# Fitting a minibinder to a bAvd-like domain

Our starting design is a 65-residue minibinder with two helices, set against a bacterial bAvd-like domain-containing protein.

Target: MSSGSIPTVYVQWETFLHWLLDRTEGFPKRLRFTLTSRIDNRALDVFERLVEARYSRDKINLLSAINRDLEILRLLLRIAHDRRALDHRAFDHATVQIDTTGRMIGGWLRQQRQRSNTR

Starting binder: MEYENYDDLSAEEKRKIFQDTKKVLLEAAKQGKTDLTEEEVEKLWPILEESFERRIKREEEEAAQ

Predicted starting complex, target first:
């Protein structure tokens, strides 16, 4: 499932980031200093952790932290949808993209755990 | 390069890795392997870089304590 390719997950997340930041730019002003910033910063943290994970010995902990970040993003985006900052199609699109990324991270985690067991 | 421990890298080395990542993403756009154009990658990058620099500066401050 995960090919183990770091470039593939980078491209997936970069594409999602571009879309997401465009959407959060359109959020109502009343949300910008709380909800919008939390969504944006969390999504940026995922990108930075992906970069870090490529060059770290401790990939399992970093990949697990990314999974937690994805869960938090799902919750924040649900809140954005509930407050009508995202329509139903945008929320569904975001969910699909986060799930796709999550499957890539899961495959990468499985690969790393197998390497850890053979050390 | 994969045996480097990121946490042991200097800020300058981490910045180089970040710039190398940009080159990979631009090349993917040139080859049509992403939905983003090179222009869209270039537009996105300052946002990523500002966030990355805040992280690096925070790490430098923590190490200096």

Helix 1 lies across target Y10, F47 and Y55, the connecting loop covers target E14, T15 and H18, and helix 2 runs past target L21, L44, D45 and E48. The binder's N-terminal loop reaches target Y55 and K59.

Every structure and change in binding here comes from computation, not experiment. Each round makes replacements in the baseline, the best design so far. Residues belong to the binder unless marked as the target's.

## The rim and the N-terminal loop

What would you expect from R54→Q?

Result: Expect much weaker binding. R54, on helix 2, only grazes target N41, yet with glutamine the model cannot place the binder reliably. So slight a contact does not explain this, though losing a positive charge may matter against an acidic surface.

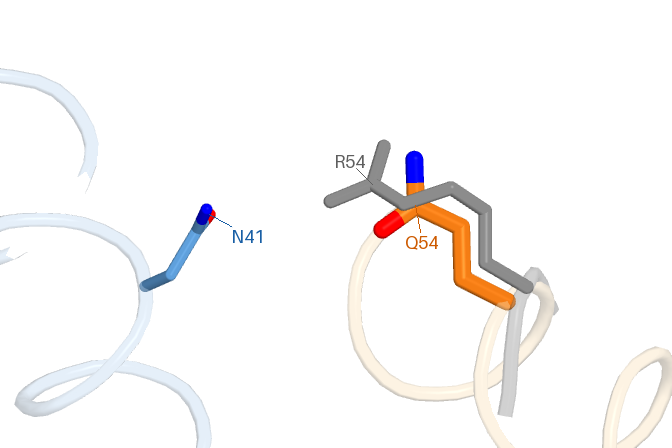
R54→Q near target N41, with the old side chain gray, the new one orange and target residues blue. Each close-up shows one of several predicted models, with close polar atoms joined by dashes; some don't hold up in repeat predictions, and the text doesn't count them.

Does N5→D + Y6→H improve or spoil binding?

Result: It is predicted to spoil it badly, leaving no dependable pose. N5 scarcely meets the target, but Y6 packs on target E52 and Y55 and shares a backbone hydrogen bond with the latter. The smaller ring, the added acid or both could be responsible.

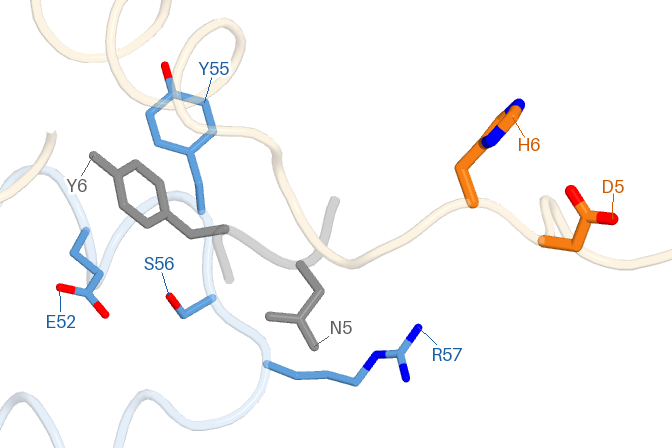
N5→D + Y6→H near target E52, Y55, S56 and R57.

Is E2→K + E40→G an improvement on the baseline?

Result: No, a long step backward in the prediction. E2 forms a salt bridge with target K59, whereas lysine finds no lasting partner. Glycine gives up E40's packing on target H18 and may loosen helix 2. L36 also slips off target T15 and H18.

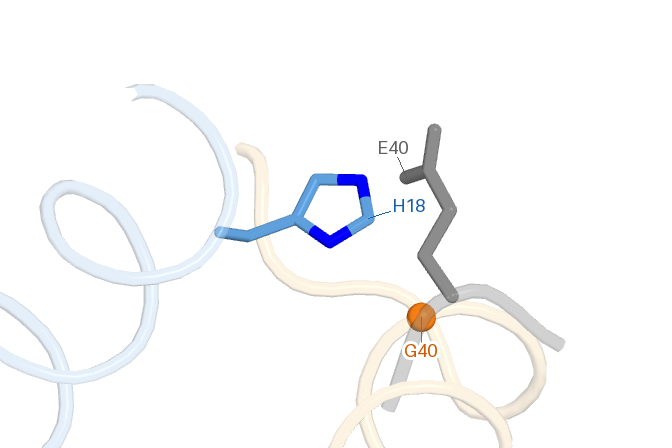
E40→G beside target H18.

Does E2→K + D7→T weaken the binder's hold?

Result: Yes, the predicted hold is greatly reduced, and the pose becomes uncertain. Threonine should relieve the repulsion between D7 and target E52, but lysine again removes the bridge to target K59. E2→K is a suspect in both rounds, though never tested alone.

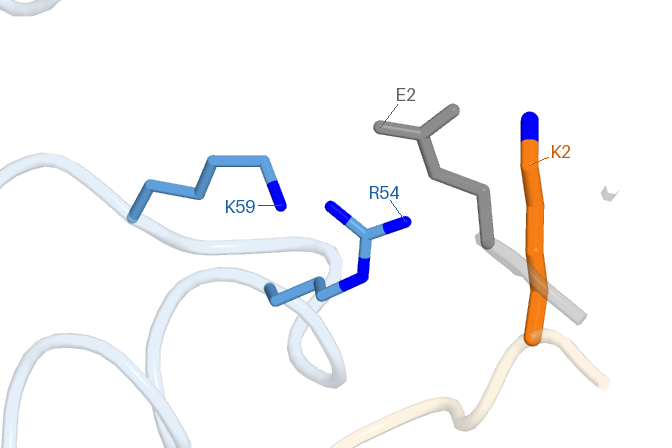
E2→K near target R54 and K59.

## The helices against the target's face

What should happen with I17→V + L48→R?

Result: Expect far weaker binding, with no convincing pose. I17 rests on target Y55 and L48 on target F47. Valine shortens one hydrophobic contact while arginine brings a charge into the other, probably the harsher change.

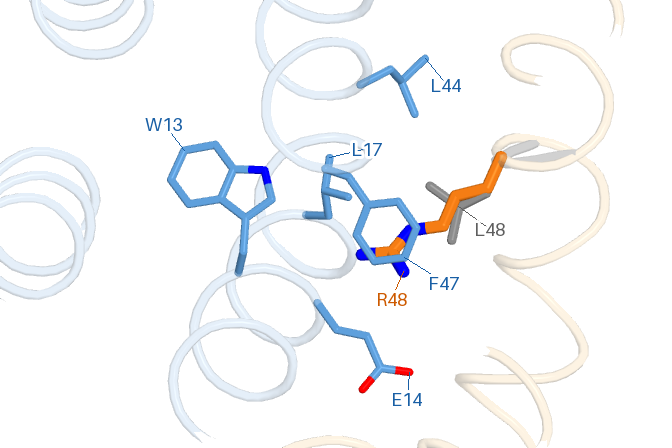
L48→R among target W13, E14, L17, L44 and F47.

Does S51→H help or hurt?

Result: It is predicted to help, and becomes the baseline. Serine packs on target L44 and hydrogen-bonds to target E48. Histidine keeps the L44 contact, reaches target N41 and hydrogen-bonds to target D45 instead, while R55 gains a bridge to target E52. A larger polar ring seems to suit this spot by both filling space and bonding to an acid.

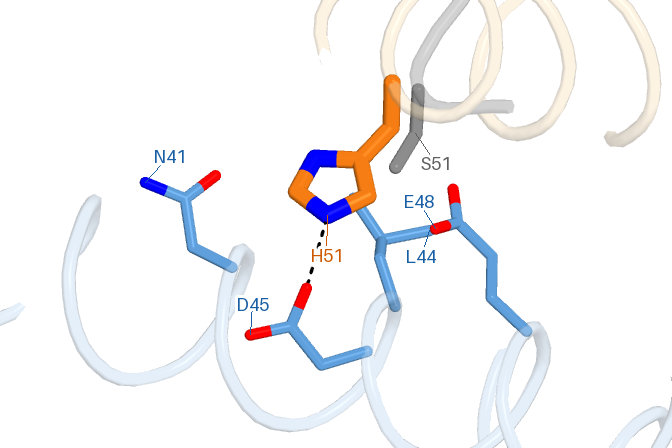
S51→H among target N41, L44, D45 and E48.

Does E40→H + I47→S beat the new baseline?

Result: No, it is a predicted step backward. H40 still packs on target H18, but serine hardly reaches target L21 and L44, which isoleucine covers. That lost hydrophobic cover is a plausible cause, although L36 and F18 also shed contacts.

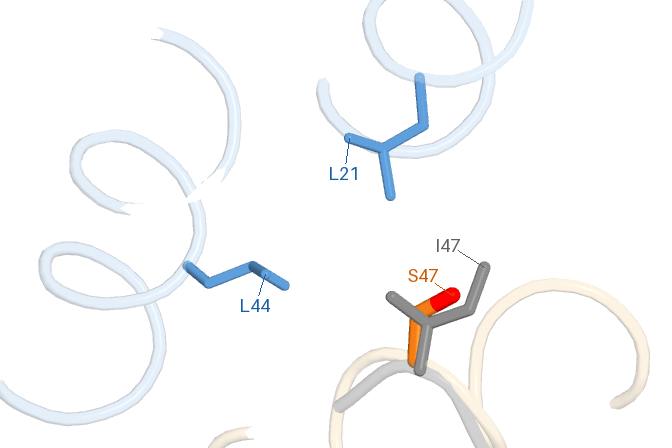
I47→S beside target L21 and L44.

Does I17→F loosen the hold?

Result: No, the computed hold is about the same, so I17 stays. Either side chain packs on target Y55. Nearby, Y6 gains contact with that tyrosine as Y3 loses it, suggesting a rearrangement without net benefit.

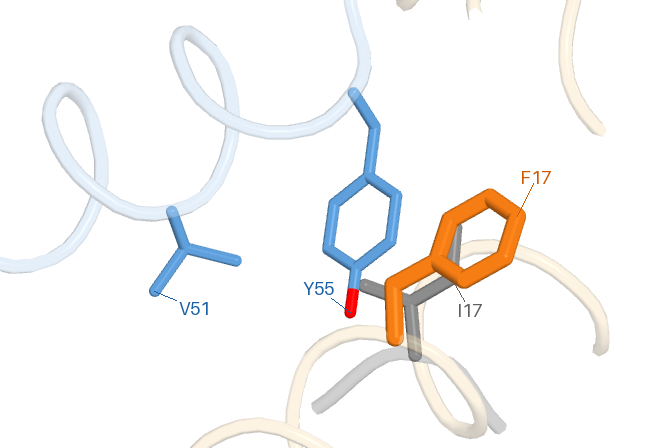
I17→F beside target V51 and Y55.

What do you anticipate for D35→E + F52→L?

Result: Expect stronger binding, and both replacements join the baseline. In the connecting loop, the longer glutamate packs on target T15, which aspartate only brushes. L52 keeps phenylalanine's packing and backbone hydrogen bond with target E48. F18 moves from target F47 to E48 and V51, and L44 gains target L17. The helices may settle better around leucine, but we cannot divide the credit.

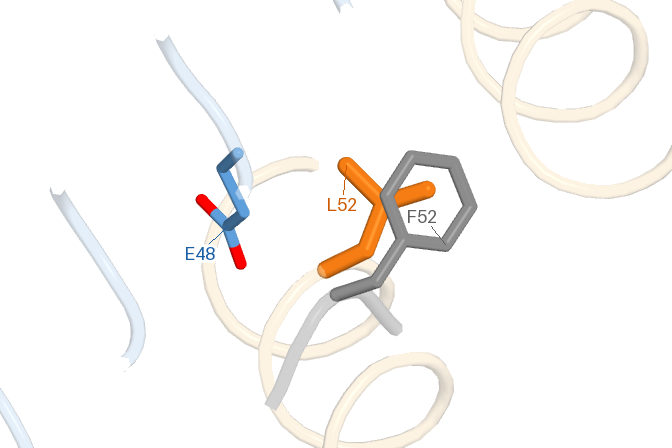
F52→L beside target E48.

## The acidic patch and helix 1

Does R55→E improve or spoil binding?

Result: The model has it spoiling binding severely, with no trustworthy pose. R55 on helix 2 bridges target E48 and E52. Glutamate puts a negative charge against those acids, presumably turning attraction into repulsion.

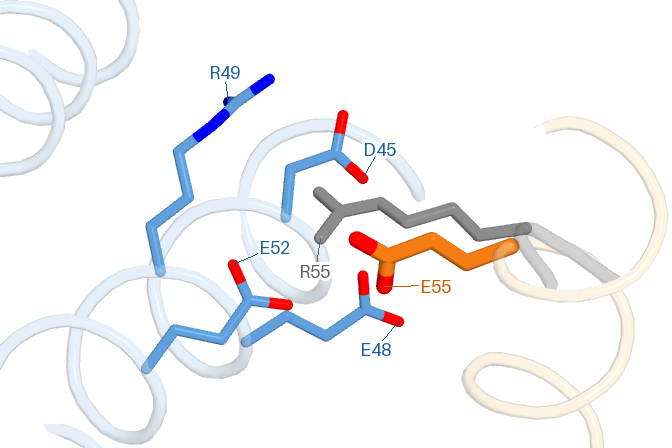
R55→E facing target D45, E48, R49 and E52.

Is I17→F an improvement on this baseline?

Result: No, the two are predicted to be roughly equal, and isoleucine remains. It now touches target V51, E52 and Y55, while phenylalanine keeps only the last. New contacts from Y3 to target S56 and the backbone of target E52 may compensate.

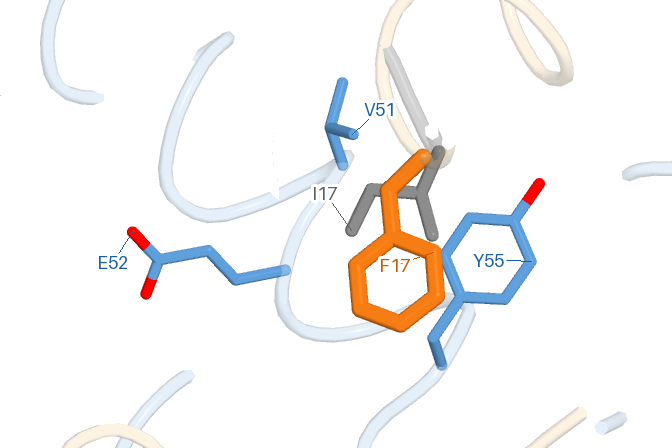
I17→F near target V51, E52 and Y55.

Does L52→S + R55→K reduce the hold?

Result: Yes, the modelled hold is reduced. Serine trades leucine's packing on target E48 for another hydrogen bond, and lysine bridges target E52 but no longer E48. Keeping the charge and adding a hydrogen bond apparently cannot make up for what is lost.

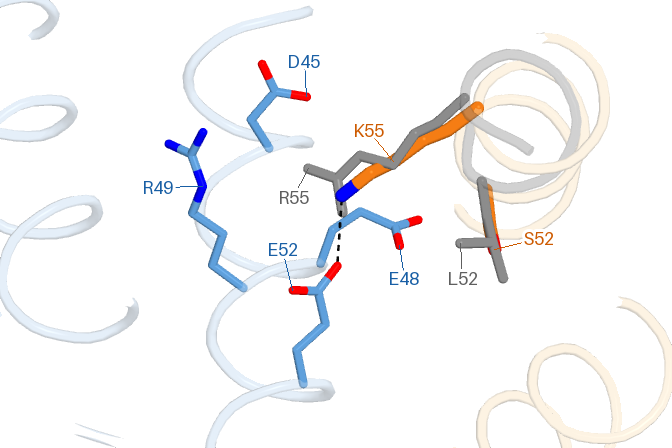
L52→S + R55→K facing target D45, E48, R49 and E52.

What would L25→F do?

Result: Expect roughly unchanged binding, so L25 stays. The ring keeps target I6 and E14, leaves V11 and reaches Y10 and F47. Meanwhile W45 loses its hydrogen bond to target E14, and L36 and L44 lose some packing, perhaps cancelling the gain.

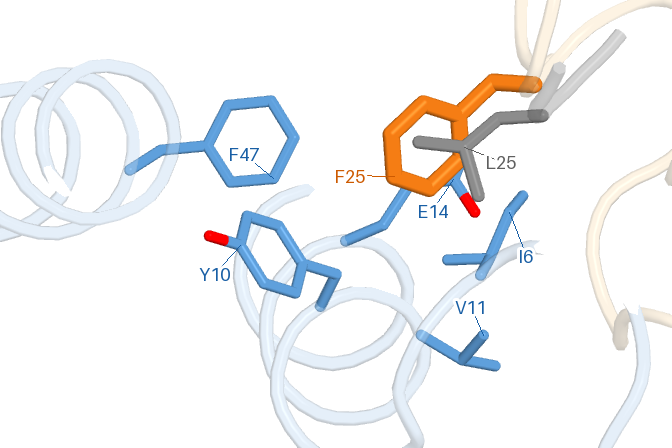
L25→F among target I6, Y10, V11, E14 and F47.

Does K14→Q help or harm binding?

Result: It is predicted to do great harm, and no reliable pose emerges. K14 on helix 1 has only marginal contact with target E52, too little to explain this. As with R54, a positive charge may act at a distance or support the binder's own fold.

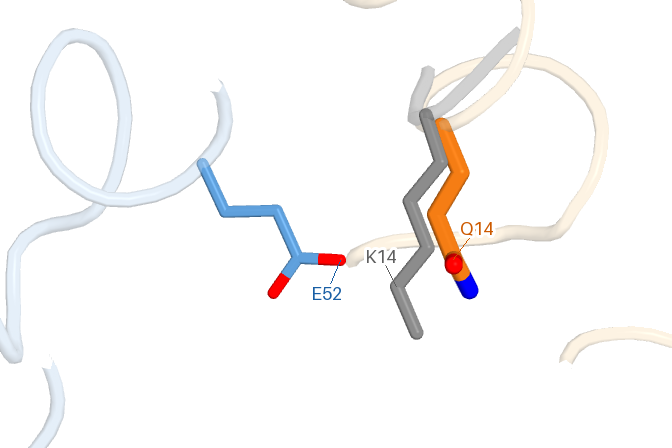
K14→Q near target E52.

Does K14→D + L48→V outdo the baseline?

Result: No, it falls far behind in the prediction, without a settled pose. Aspartate reverses the charge near target E52, and valine shortens a side chain that packs on target L17, L44 and F47. Since losing K14 alone is already costly, valine's share is unknown.

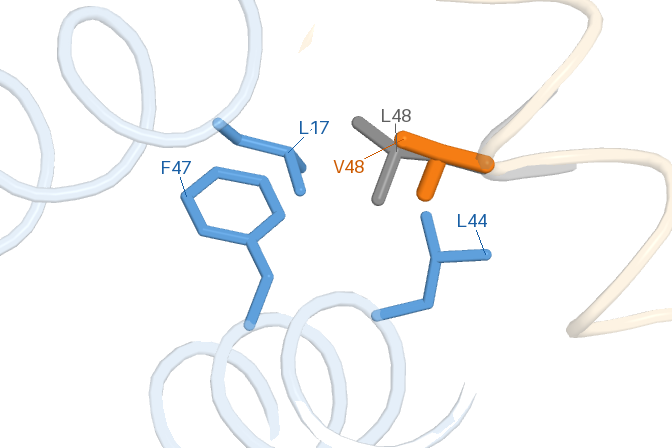
L48→V among target L17, L44 and F47.

## The connecting loop and helix 2

Does L36→V + L52→F weaken the hold?

Result: Yes, the predicted hold is much reduced. Valine retains target E14 and T15 but misses H18, and E35 leaves target T15. F52 makes the same contacts as leucine, yet F18 comes away from target E48 and V51. Several gains of the earlier paired replacement are thus undone, and either change could contribute.

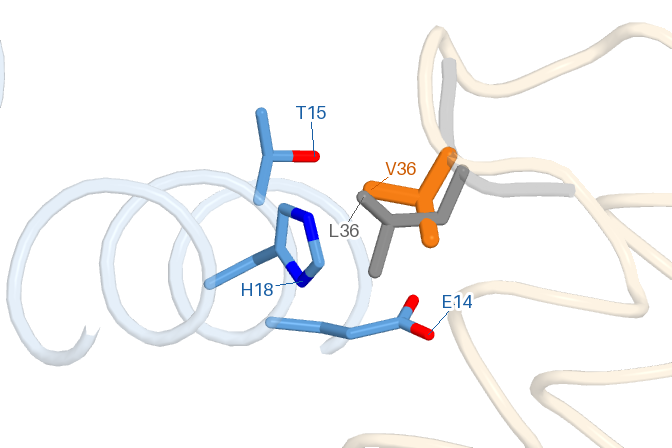
L36→V beside target E14, T15 and H18.

What would you expect of V41→N?

Result: Expect little change in binding, and the baseline stands. Asparagine hydrogen-bonds to target E14, which valine barely meets, but W45 loses its bond to that same acid. One donor seems simply to replace another.

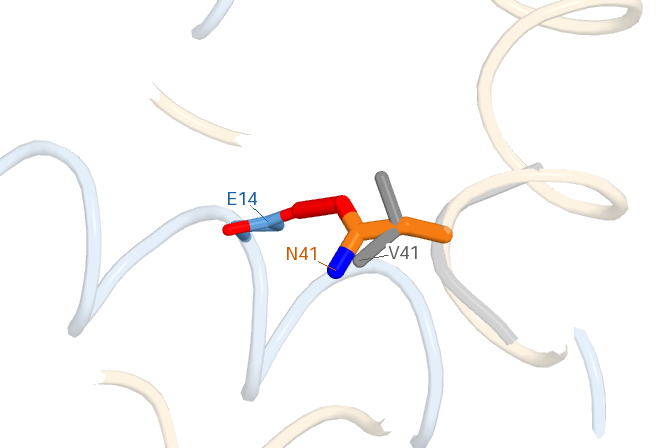
V41→N beside target E14.

Does I47→L + R55→K improve or spoil binding?

Result: It is predicted to spoil it. Leucine, although the same size as isoleucine, only skims target L21 and L44. Lysine bridges target D45 and E48 but leaves E52, and L52 loses its backbone hydrogen bond to target E48. Shape probably matters alongside charge and hydrophobicity, though neither replacement is isolated.

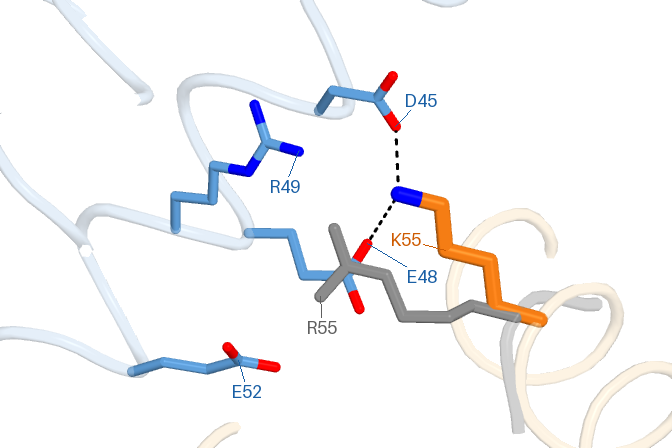
R55→K facing target D45, E48, R49 and E52.

Is F18→L + H51→A an advance on the baseline?

Result: No, the prediction is far worse, and the binder's placement is unclear. F18 packs on target E48 and V51, while H51 packs on target N41, L44 and E48 and bonds to D45. Both side chains shrink, and alanine cannot make that bond, which likely undermines the fit.

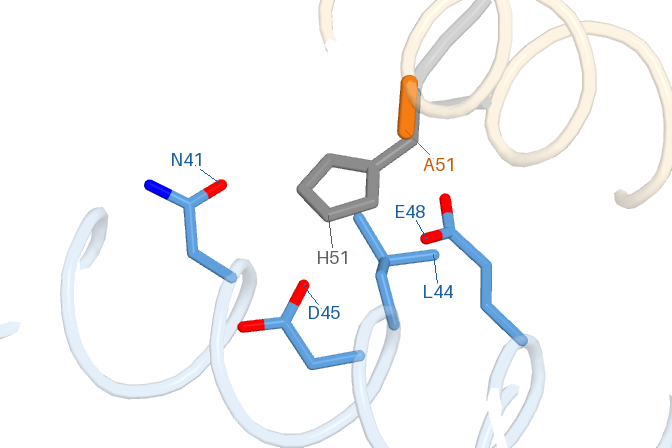
H51→A among target N41, L44, D45 and E48.

## What this target wants

The best design carries D35→E + S51→H + F52→L. It is predicted to bind far better than the start, with a confidently modelled interface.

Final binder: MEYENYDDLSAEEKRKIFQDTKKVLLEAAKQGKTELTEEEVEKLWPILEEHLERRIKREEEEAAQ

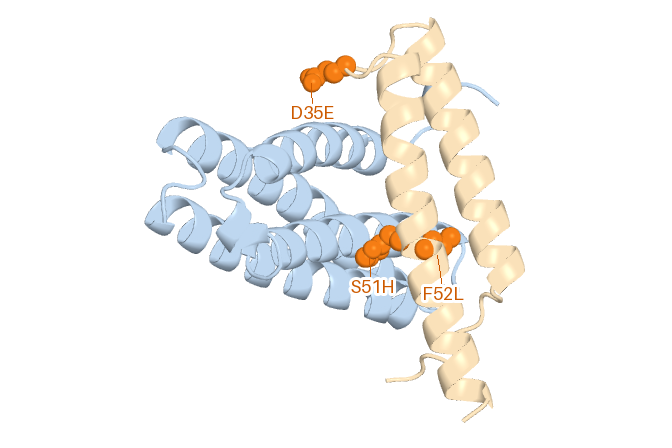
The final complex, with the target pale blue, the binder pale orange and side chains that differ from the start as orange spheres.

The predictions favor a hydrophobic center with polar and positive partners for the neighboring acids. I47 and L48 cover target L17, L21, L44 and F47, while I17 and F18 meet target V51. H51, the only replacement shown to help on its own, bonds to target D45, and R55 spans target E48 and E52. L36 reaches target H18 and W45 bonds to target E14. E35 and L52 are favored as a pair.

Phenylalanine at 17 or 25 and asparagine at 41 are tolerated without predicted gain. The predictions argue against reversing the charge at 55 or neutralizing K14 or R54, however peripheral those two look. Less certainly, because these changes come in pairs, they discourage shrinking F18, L36, I47 or L48, putting a charge at 48, swapping R55 for lysine, or disturbing E2 and Y6.